Refining a nanobody against an AlpA family phage regulatory protein

A helical glutamine, hydrogen-bonded to the backbone of a nanobody's CDR2 loop, marked the binding site on this target, an AlpA family phage regulatory protein from Mycobacteriaceae. All structures and binding effects described here were computed, and none was measured in a laboratory.

Target sequence: MTTDLLRTKQVTLQTGIPEGTLRWWRHCNEGPPSFKLGKKTVVYPADKLALWIASNEAVSTKGAL

Starting nanobody: EVQLVESGGGVVQPGGSLRLSCAASGFTDSIIAMYWYRQAAGIERELIASIMLAGLRVYVDSVKGRFTISRDNSENTMYLQMNSLRAEDTGLYYCAAAASRGYGNLDNYWGQGTLVTVSS

Predicted complex (target, then binder):
């Protein structure tokens, strides 16, 4: 199994979540899972990003019935 | 009001195909991702496929190569094409969407589900 690793700007391009929001979440130890690749490069595994988006409970709302 | 409405479920023989649809309406915020869960009896629901706003798709291994998620951005409709269906694919399939309200807030919405039964 392989998964794509996304840079912060790529997460923004894919989801529309602003880069500033992603950086703030990292500062707060929140948001999609990420890790450093090498010394400076923060990457987000795409499969973990998808799981995080799907399990986010910031406001839980049922859209039907 | 926000709605997610699934359709396309039914009874199919092993090896068959179904196409599920999910129509999203009533959203005033950007939908950042849409996805499908599956729940079989006695098992926790499982995220099986996701599609992000710009089209990145993510699948679990058990459905890779058999299922294809797609999205019609002009109609806010998501599809799941399910091919080579197996008995273990039987379950209730939920459509879901995540929307951003800004300021780090995400809202998740779920539909009621559509039943897929794979049996001879």
């Amino acid at each position: 199994m392989t998964t794509d690793l996304l840079r912060t700007k790529q997460v923004t391009l894919q989801t529309g979540i602003p880069e500033g929001t992603l950086r703030w979440w990292r500062h707060c130890n929140e948001g999609p899972p990420s890790f450093k690749l090498g010394k400076k490069t923060v990457v987000y595994p795409a499969d973990k990003l998808a799981l995080w988006i799907a399990s986010n409970e910031a406001v839980s709302t049922k859209g039907a019935l | 009001e926000v709605q997610l409405v699934e359709s396309g479920g039914g009874v199919v023989q092993p090896g068959g195909s179904l196409r599920l649809s999910c129509a999203a309406s009533g959203f005033t915020d950007s939908i950042i991702a849409m996805y499908w869960y599956r729940q079989a009896a006695g098992i926790e629901r499982e995220l099986i496929a996701s599609i992000m706003l710009a089209g990145l798709r993510v699948y679990v291994d058990s459905v890779k190569g058999r299922f294809t998620i797609s999205r019609d951005n002009s109609e806010n409709t998501m599809y799941l094409q399910m091919n080579s269906l197996r008995a273990e694919d039987t379950g209730l399939y939920y459509c879901a969407a995540a929307a951003s309200r800004g300021y780090g807030n995400l809202d998740n919405y779920w539909g009621q589900g559509t039943l897929v039964t794979v049996s001879s």

Numbering ran sequentially along each chain, without an antibody scheme. At the start, CDR2 held that glutamine, target Q14, and joined CDR1 in covering the target helix from A46 to A54, while CDR3 reached toward the target's C-terminal tail. Each round altered the template, meaning the best design so far.

Round 1 made D107G in CDR3, following which the modelled complex showed essentially unchanged binding. The aspartate had only grazed target V59, and glycine found no lasting partner, suggesting that this side chain contributed little. The starting design remained the template.

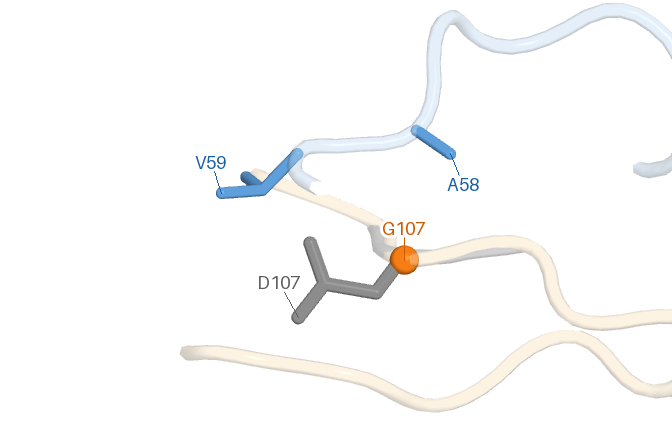
D107G near target A58 and V59, with the old side chain gray, the new one orange and target residues blue. Throughout, dashed lines are the polar contacts of just the one model drawn; only those that persist from model to model count as bonds in the text.

Round 2 placed A98Q and G104A in CDR3, and the pair seemed unfavorable to predicted binding. Binder A98 had lightly touched target I53, and binder G104 had brushed target T21 and W25. The variant could not be placed reliably on the target. Both substitutions added bulk, so crowding was possible, but neither could be singled out.

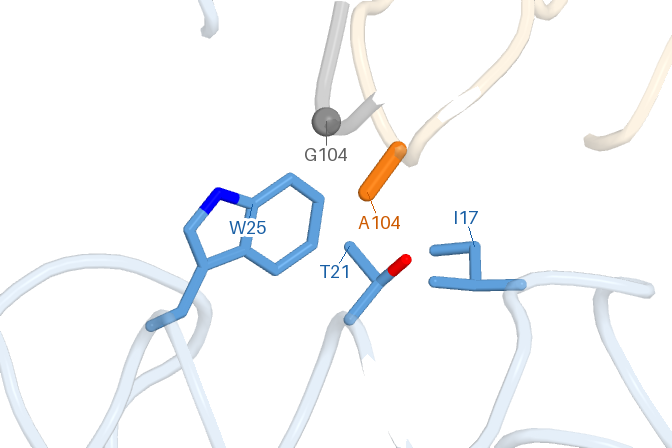
G104A, overlaid on the template's pose, with target I17, T21 and W25.

In round 3, the variant carrying I32L in CDR1 and L53E in CDR2 sank far below the template in predicted affinity. Binder I32 had rested against target T15, I17 and I53, while binder L53 had met target T15 and bonded to Q14 backbone to backbone. No dependable pose emerged. Altered branching may have spoiled the fit to a largely nonpolar patch, or the new negative charge may have been unwelcome.

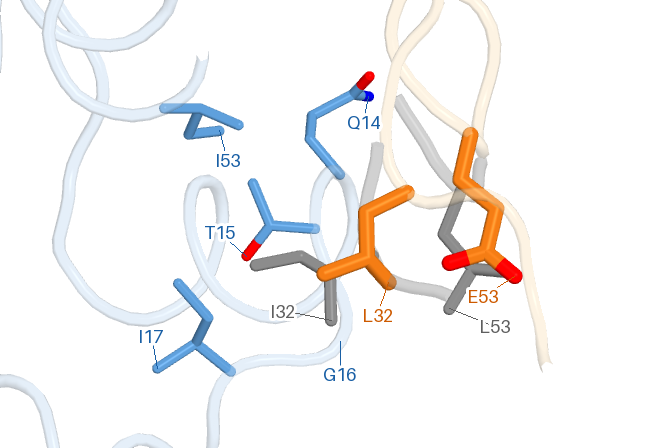
I32L and L53E with target Q14, T15, I17 and I53.

Following L106E and N108V in round 4, the modelled complex showed impaired binding. In CDR3, L106 had lain against target W52 and N56, and N108 had hydrogen-bonded to the backbone of target I53. The new arrangement was uncertain, but putting a charge beside tryptophan and removing a hydrogen-bonding side chain were both plausible costs.

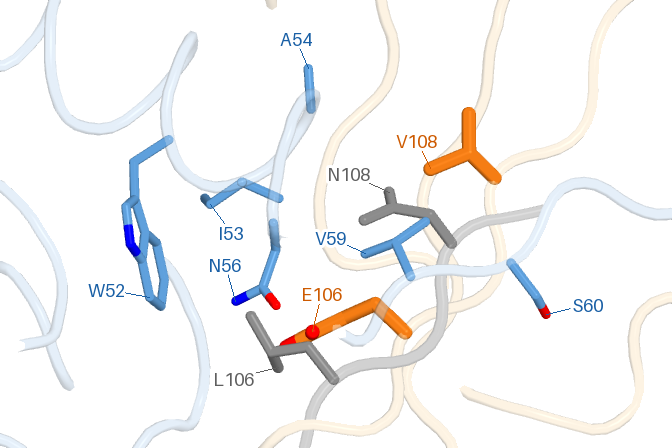
L106E and N108V with target W52, I53, A54 and N56.

Round 5 combined S50G in CDR2 with G104A in CDR3, which appeared unfavorable to predicted binding. Binder S50 had just reached target A50, and the variant had no trustworthy pose. Because G104A, near target T21 and W25, also featured in round 2, the loop may have needed glycine there, although that substitution was never tested alone.

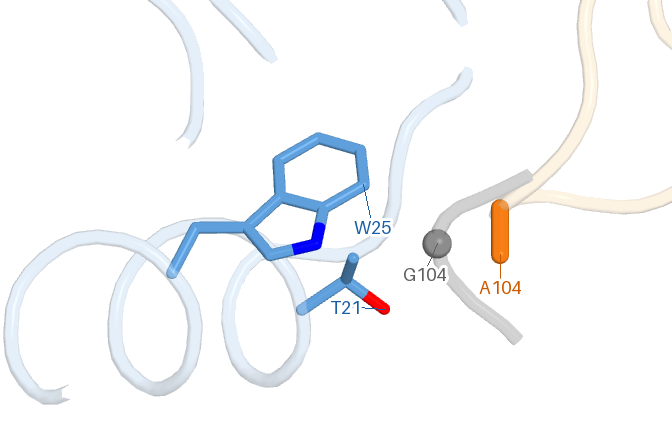
G104A with target T21 and W25.

In round 6, the L53R and A54G variant's predicted affinity rose above the template's. Both CDR2 positions kept their backbone bonds to target Q14 while giving up packing on target T15 and Q14, and neighboring binder G55 gained its own backbone bond to Q14. Glycine's flexibility may have let the loop wrap the glutamine more closely, though arginine could equally have contributed. This variant became the template.

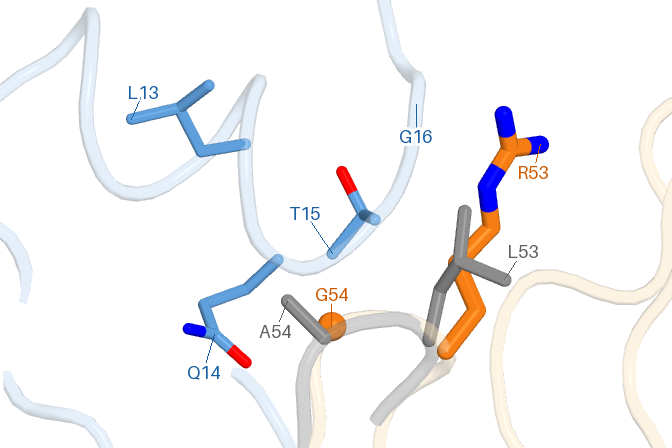
L53R and A54G with target L13, Q14, T15 and G16.

Following Y35D in round 7, the modelled complex showed severely impaired binding. This CDR1 tyrosine had covered target A54, and with aspartate no reliable pose was found. A short, charged side chain was probably a poor replacement for a broad ring lying over a methyl group.

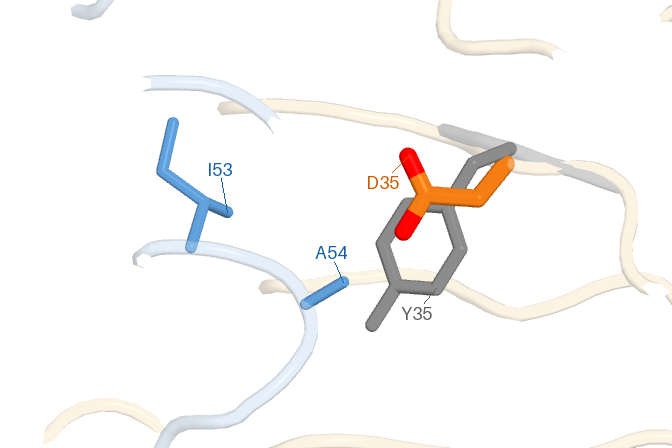
Y35D, overlaid on the template's pose, with target I53 and A54.

Round 8 placed N108V alone in the template, where it seemed unfavorable to predicted binding. The CDR3 asparagine had been bonding to the backbone of target I53 and N56, whereas valine only skimmed target I53 and A54. Binder Y35 gained packing and a hydrogen bond at target A50, apparently too little compensation. The backbone at the end of this target helix seemed to need a polar partner.

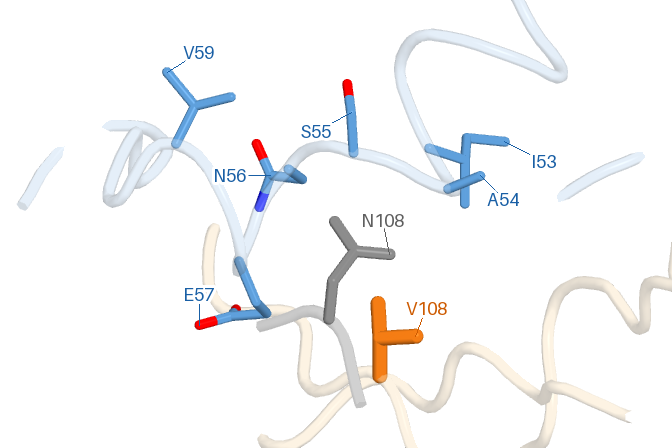
N108V with target I53, A54, N56 and V59.

In round 9, the A33M variant's predicted affinity climbed above the template's. The CDR1 alanine had scarcely reached target I53, but methionine lay across target A50, I53 and A54, and binder framework L47 also gained contact with A50. Alanines leave shallow hollows on a helix face, and the long, flexible, nonpolar side chain probably filled one. A33M was carried forward.

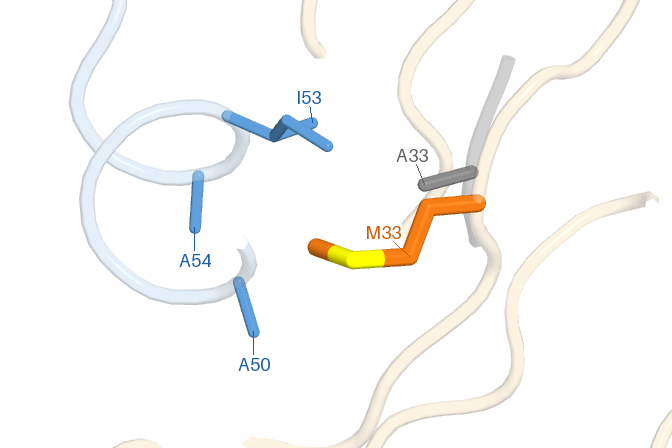
A33M with target A50, I53 and A54.

Following N105G, D107G and N108H in round 10, the modelled complex showed improved binding. In CDR3, H108 kept the bond to target I53's backbone and added one to that of S55. Binder G105 brushed the target's tail, where asparagine had made no steady contact, and G107 stayed free. Elsewhere, binder G104 bonded to target G63, binder D61 bonded to target M1, and binder L106 met target L65. Histidine's reach and a suppler loop may both have helped, and all three substitutions entered the template.

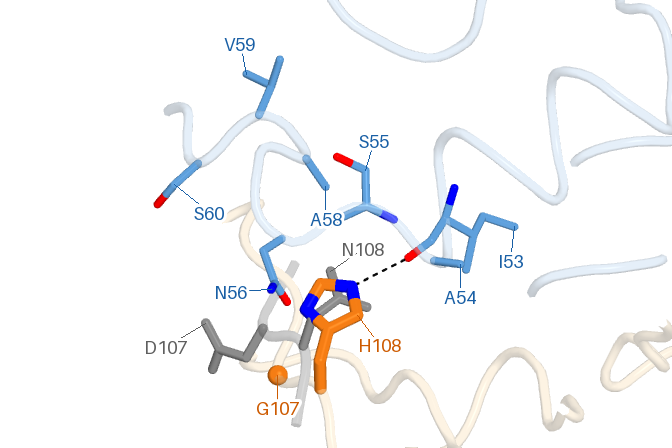
N108H and D107G with target I53, A54, S55 and V59.

Round 11 introduced G55F in CDR2, which appeared strongly unfavorable to predicted binding. Glycine's backbone bond to target Q14 gave way to a glancing touch, and binder D61 lost its bond to target M1. Glycine adopts backbone angles that other residues resist, and the turn around Q14 probably relied on that freedom.

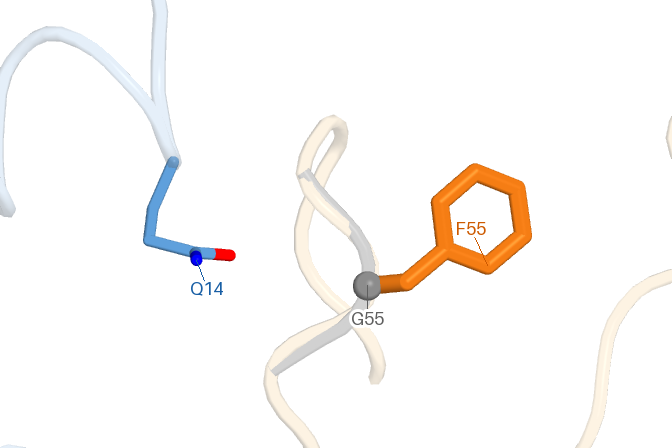
G55F with target Q14.

In round 12, the L106W variant's predicted affinity fell below the template's. The CDR3 leucine had touched target I53 and L65. Tryptophan spread over target I17, W25, W52 and I53 and bonded to the backbone of I53 and N56, but it left L65, and binder G104 lost its bond to target G63. Loosening the tail may have outweighed these gains, though the contacts did not clearly explain the result.

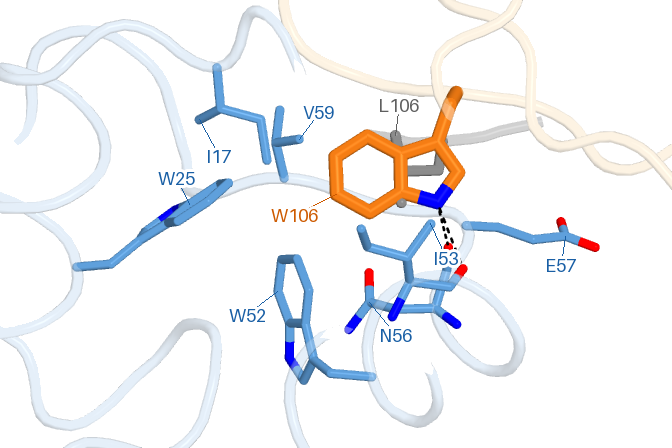
L106W with target I17, W25, W52, I53 and N56.

Following M52F in round 13, the modelled complex showed improved binding. This CDR2 position retained its packing on target Q14, L49 and A50 and extended it to T15 and I53, suggesting that a flat ring filled the space between the two helices better. Binder I32, Y103 and H108 gained contacts with target I17, A64 and V59, respectively, although the bonds to target M1 and G63 disappeared. M52F joined the template.

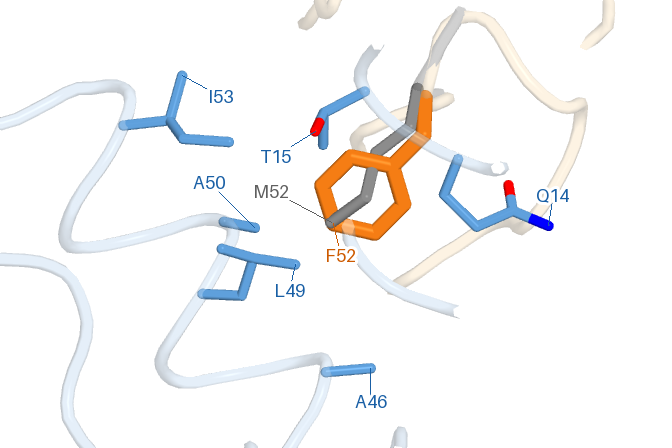
M52F with target Q14, T15, L49, A50 and I53.

Round 14 put G105I into CDR3, where it seemed unfavorable to predicted binding. Glycine had lightly touched target T61, G63 and L65, while isoleucine found no stable partner. The pose shifted, and binder S100, Y103 and L106 lost their packing on target A64 or L65. A stiff, branched residue probably kept the loop from settling against the tail.

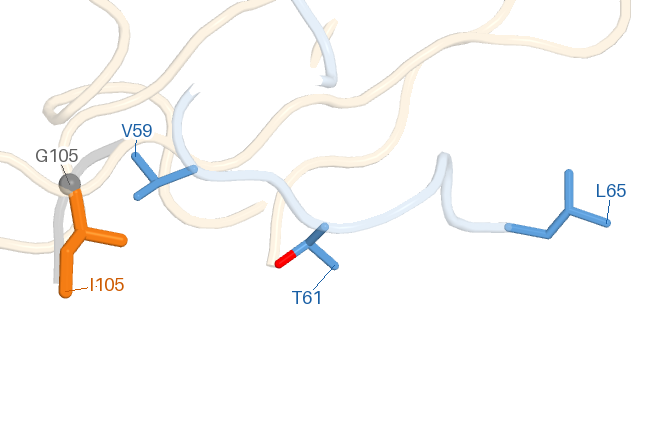
G105I with target V59, T61 and L65.

In round 15, the L56H and G105S variant's predicted affinity dropped below the template's. In CDR2, histidine kept leucine's hold on target Q14 but exchanged packing on target L6 for packing and a hydrogen bond with D4. In CDR3, serine merely grazed target S60, and binder S100 and Y103 let go of the tail. Either change could have been responsible.

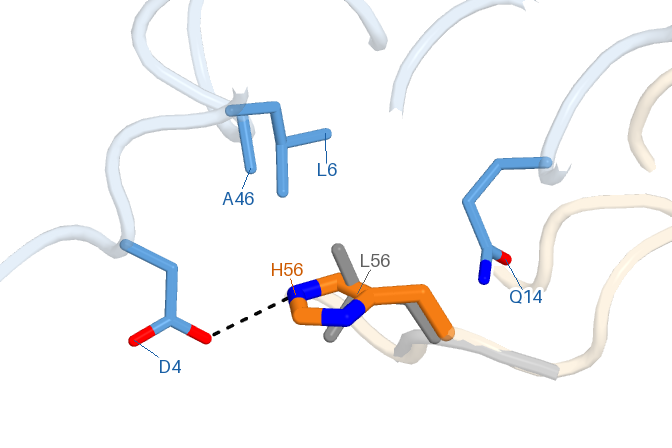
L56H with target D4, L6, Q14 and A46.

Following F52Y in round 16, the modelled complex showed impaired binding. The CDR2 tyrosine added hydrogen bonds to the backbone of target A46 and A50 but lost target I53, and binder I32 parted from target I17. Burying a hydroxyl costs its contact with water, and bonds to an already paired helical backbone may not have repaid that cost.

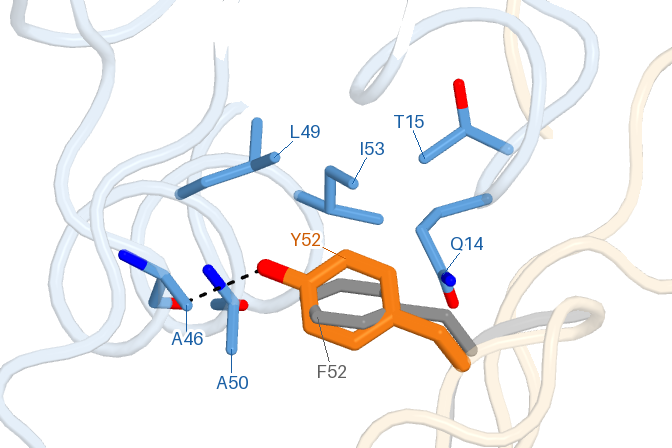
F52Y with target Q14, A46, L49, A50 and I53.

Round 17 paired L56N in CDR2 with S100E in CDR3, a combination that appeared highly unfavorable to predicted binding. Like histidine, asparagine traded target L6 for a bond to D4. Glutamate abandoned serine's contact with target L65 and hardly reached T15 and G16. New CDR2 bonds to target Q14 and T15 seemingly could not offset the lost packing, though each substitution's share was unclear.

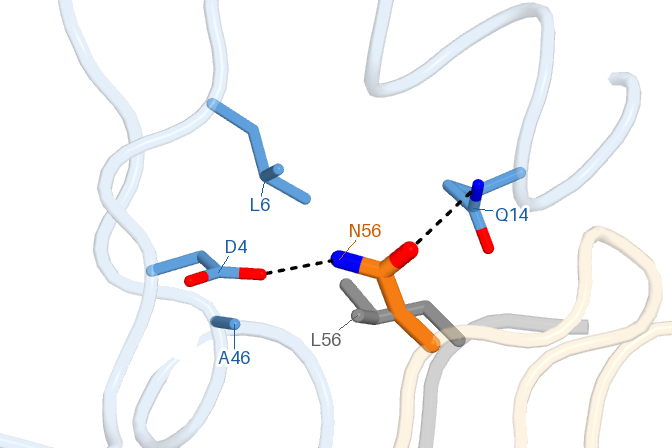
L56N with target D4, L6, Q14 and A46.

In round 18, the V58Y and G105S variant's predicted affinity sank far below the template's. The CDR2 valine had sat on target A46 and D47, whereas tyrosine lay on D47 and A50. Serine in CDR3 made no steady contact, and binder S100 and Y103 again released the tail. The drop exceeded that of round 15, hinting that tyrosine was too large here.

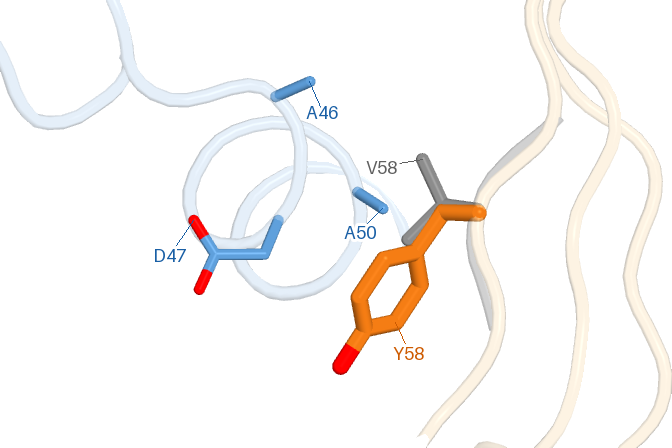
V58Y with target A46, D47 and A50.

The best design was therefore the template from round 13, carrying A33M, M52F, L53R, A54G, N105G, D107G and N108H. It was predicted to bind far better than the starting nanobody, with a confidently modelled interface.

Final nanobody: EVQLVESGGGVVQPGGSLRLSCAASGFTDSIIMMYWYRQAAGIERELIASIFRGGLRVYVDSVKGRFTISRDNSENTMYLQMNSLRAEDTGLYYCAAAASRGYGGLGHYWGQGTLVTVSS

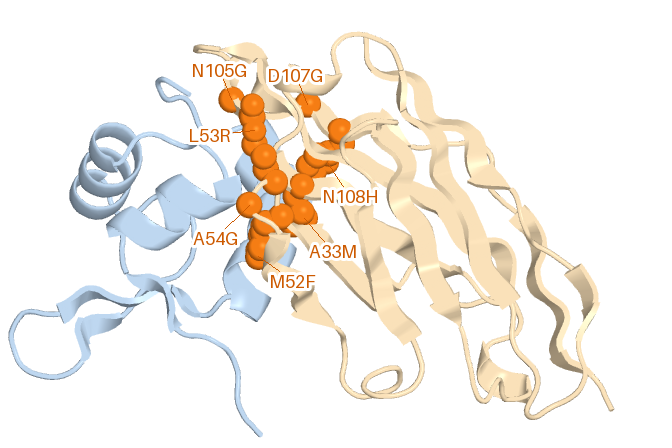
The final complex, with the target pale blue, the binder pale orange and side chains that differ from the start as orange spheres.

Overall, the predictions favored a nonpolar core over target T15, I17, L49, A50, I53 and A54, supplied by binder I32, a long M33, an aromatic Y35 and a hydroxyl-free ring at F52. Around target Q14 they favored backbone hydrogen bonds from binder positions 53 to 56, with glycines in the turn and modest nonpolar side chains at 56 and 58. In CDR3 they favored a hydrogen-bond donor at 108 for the end of the target helix, with glycine at 105 and leucine at 106 beside the tail. They disfavored aspartate at binder position 35, added bulk at 55, 105 or 106, and variants that traded nonpolar packing for extra hydrogen bonds at 52 or 56.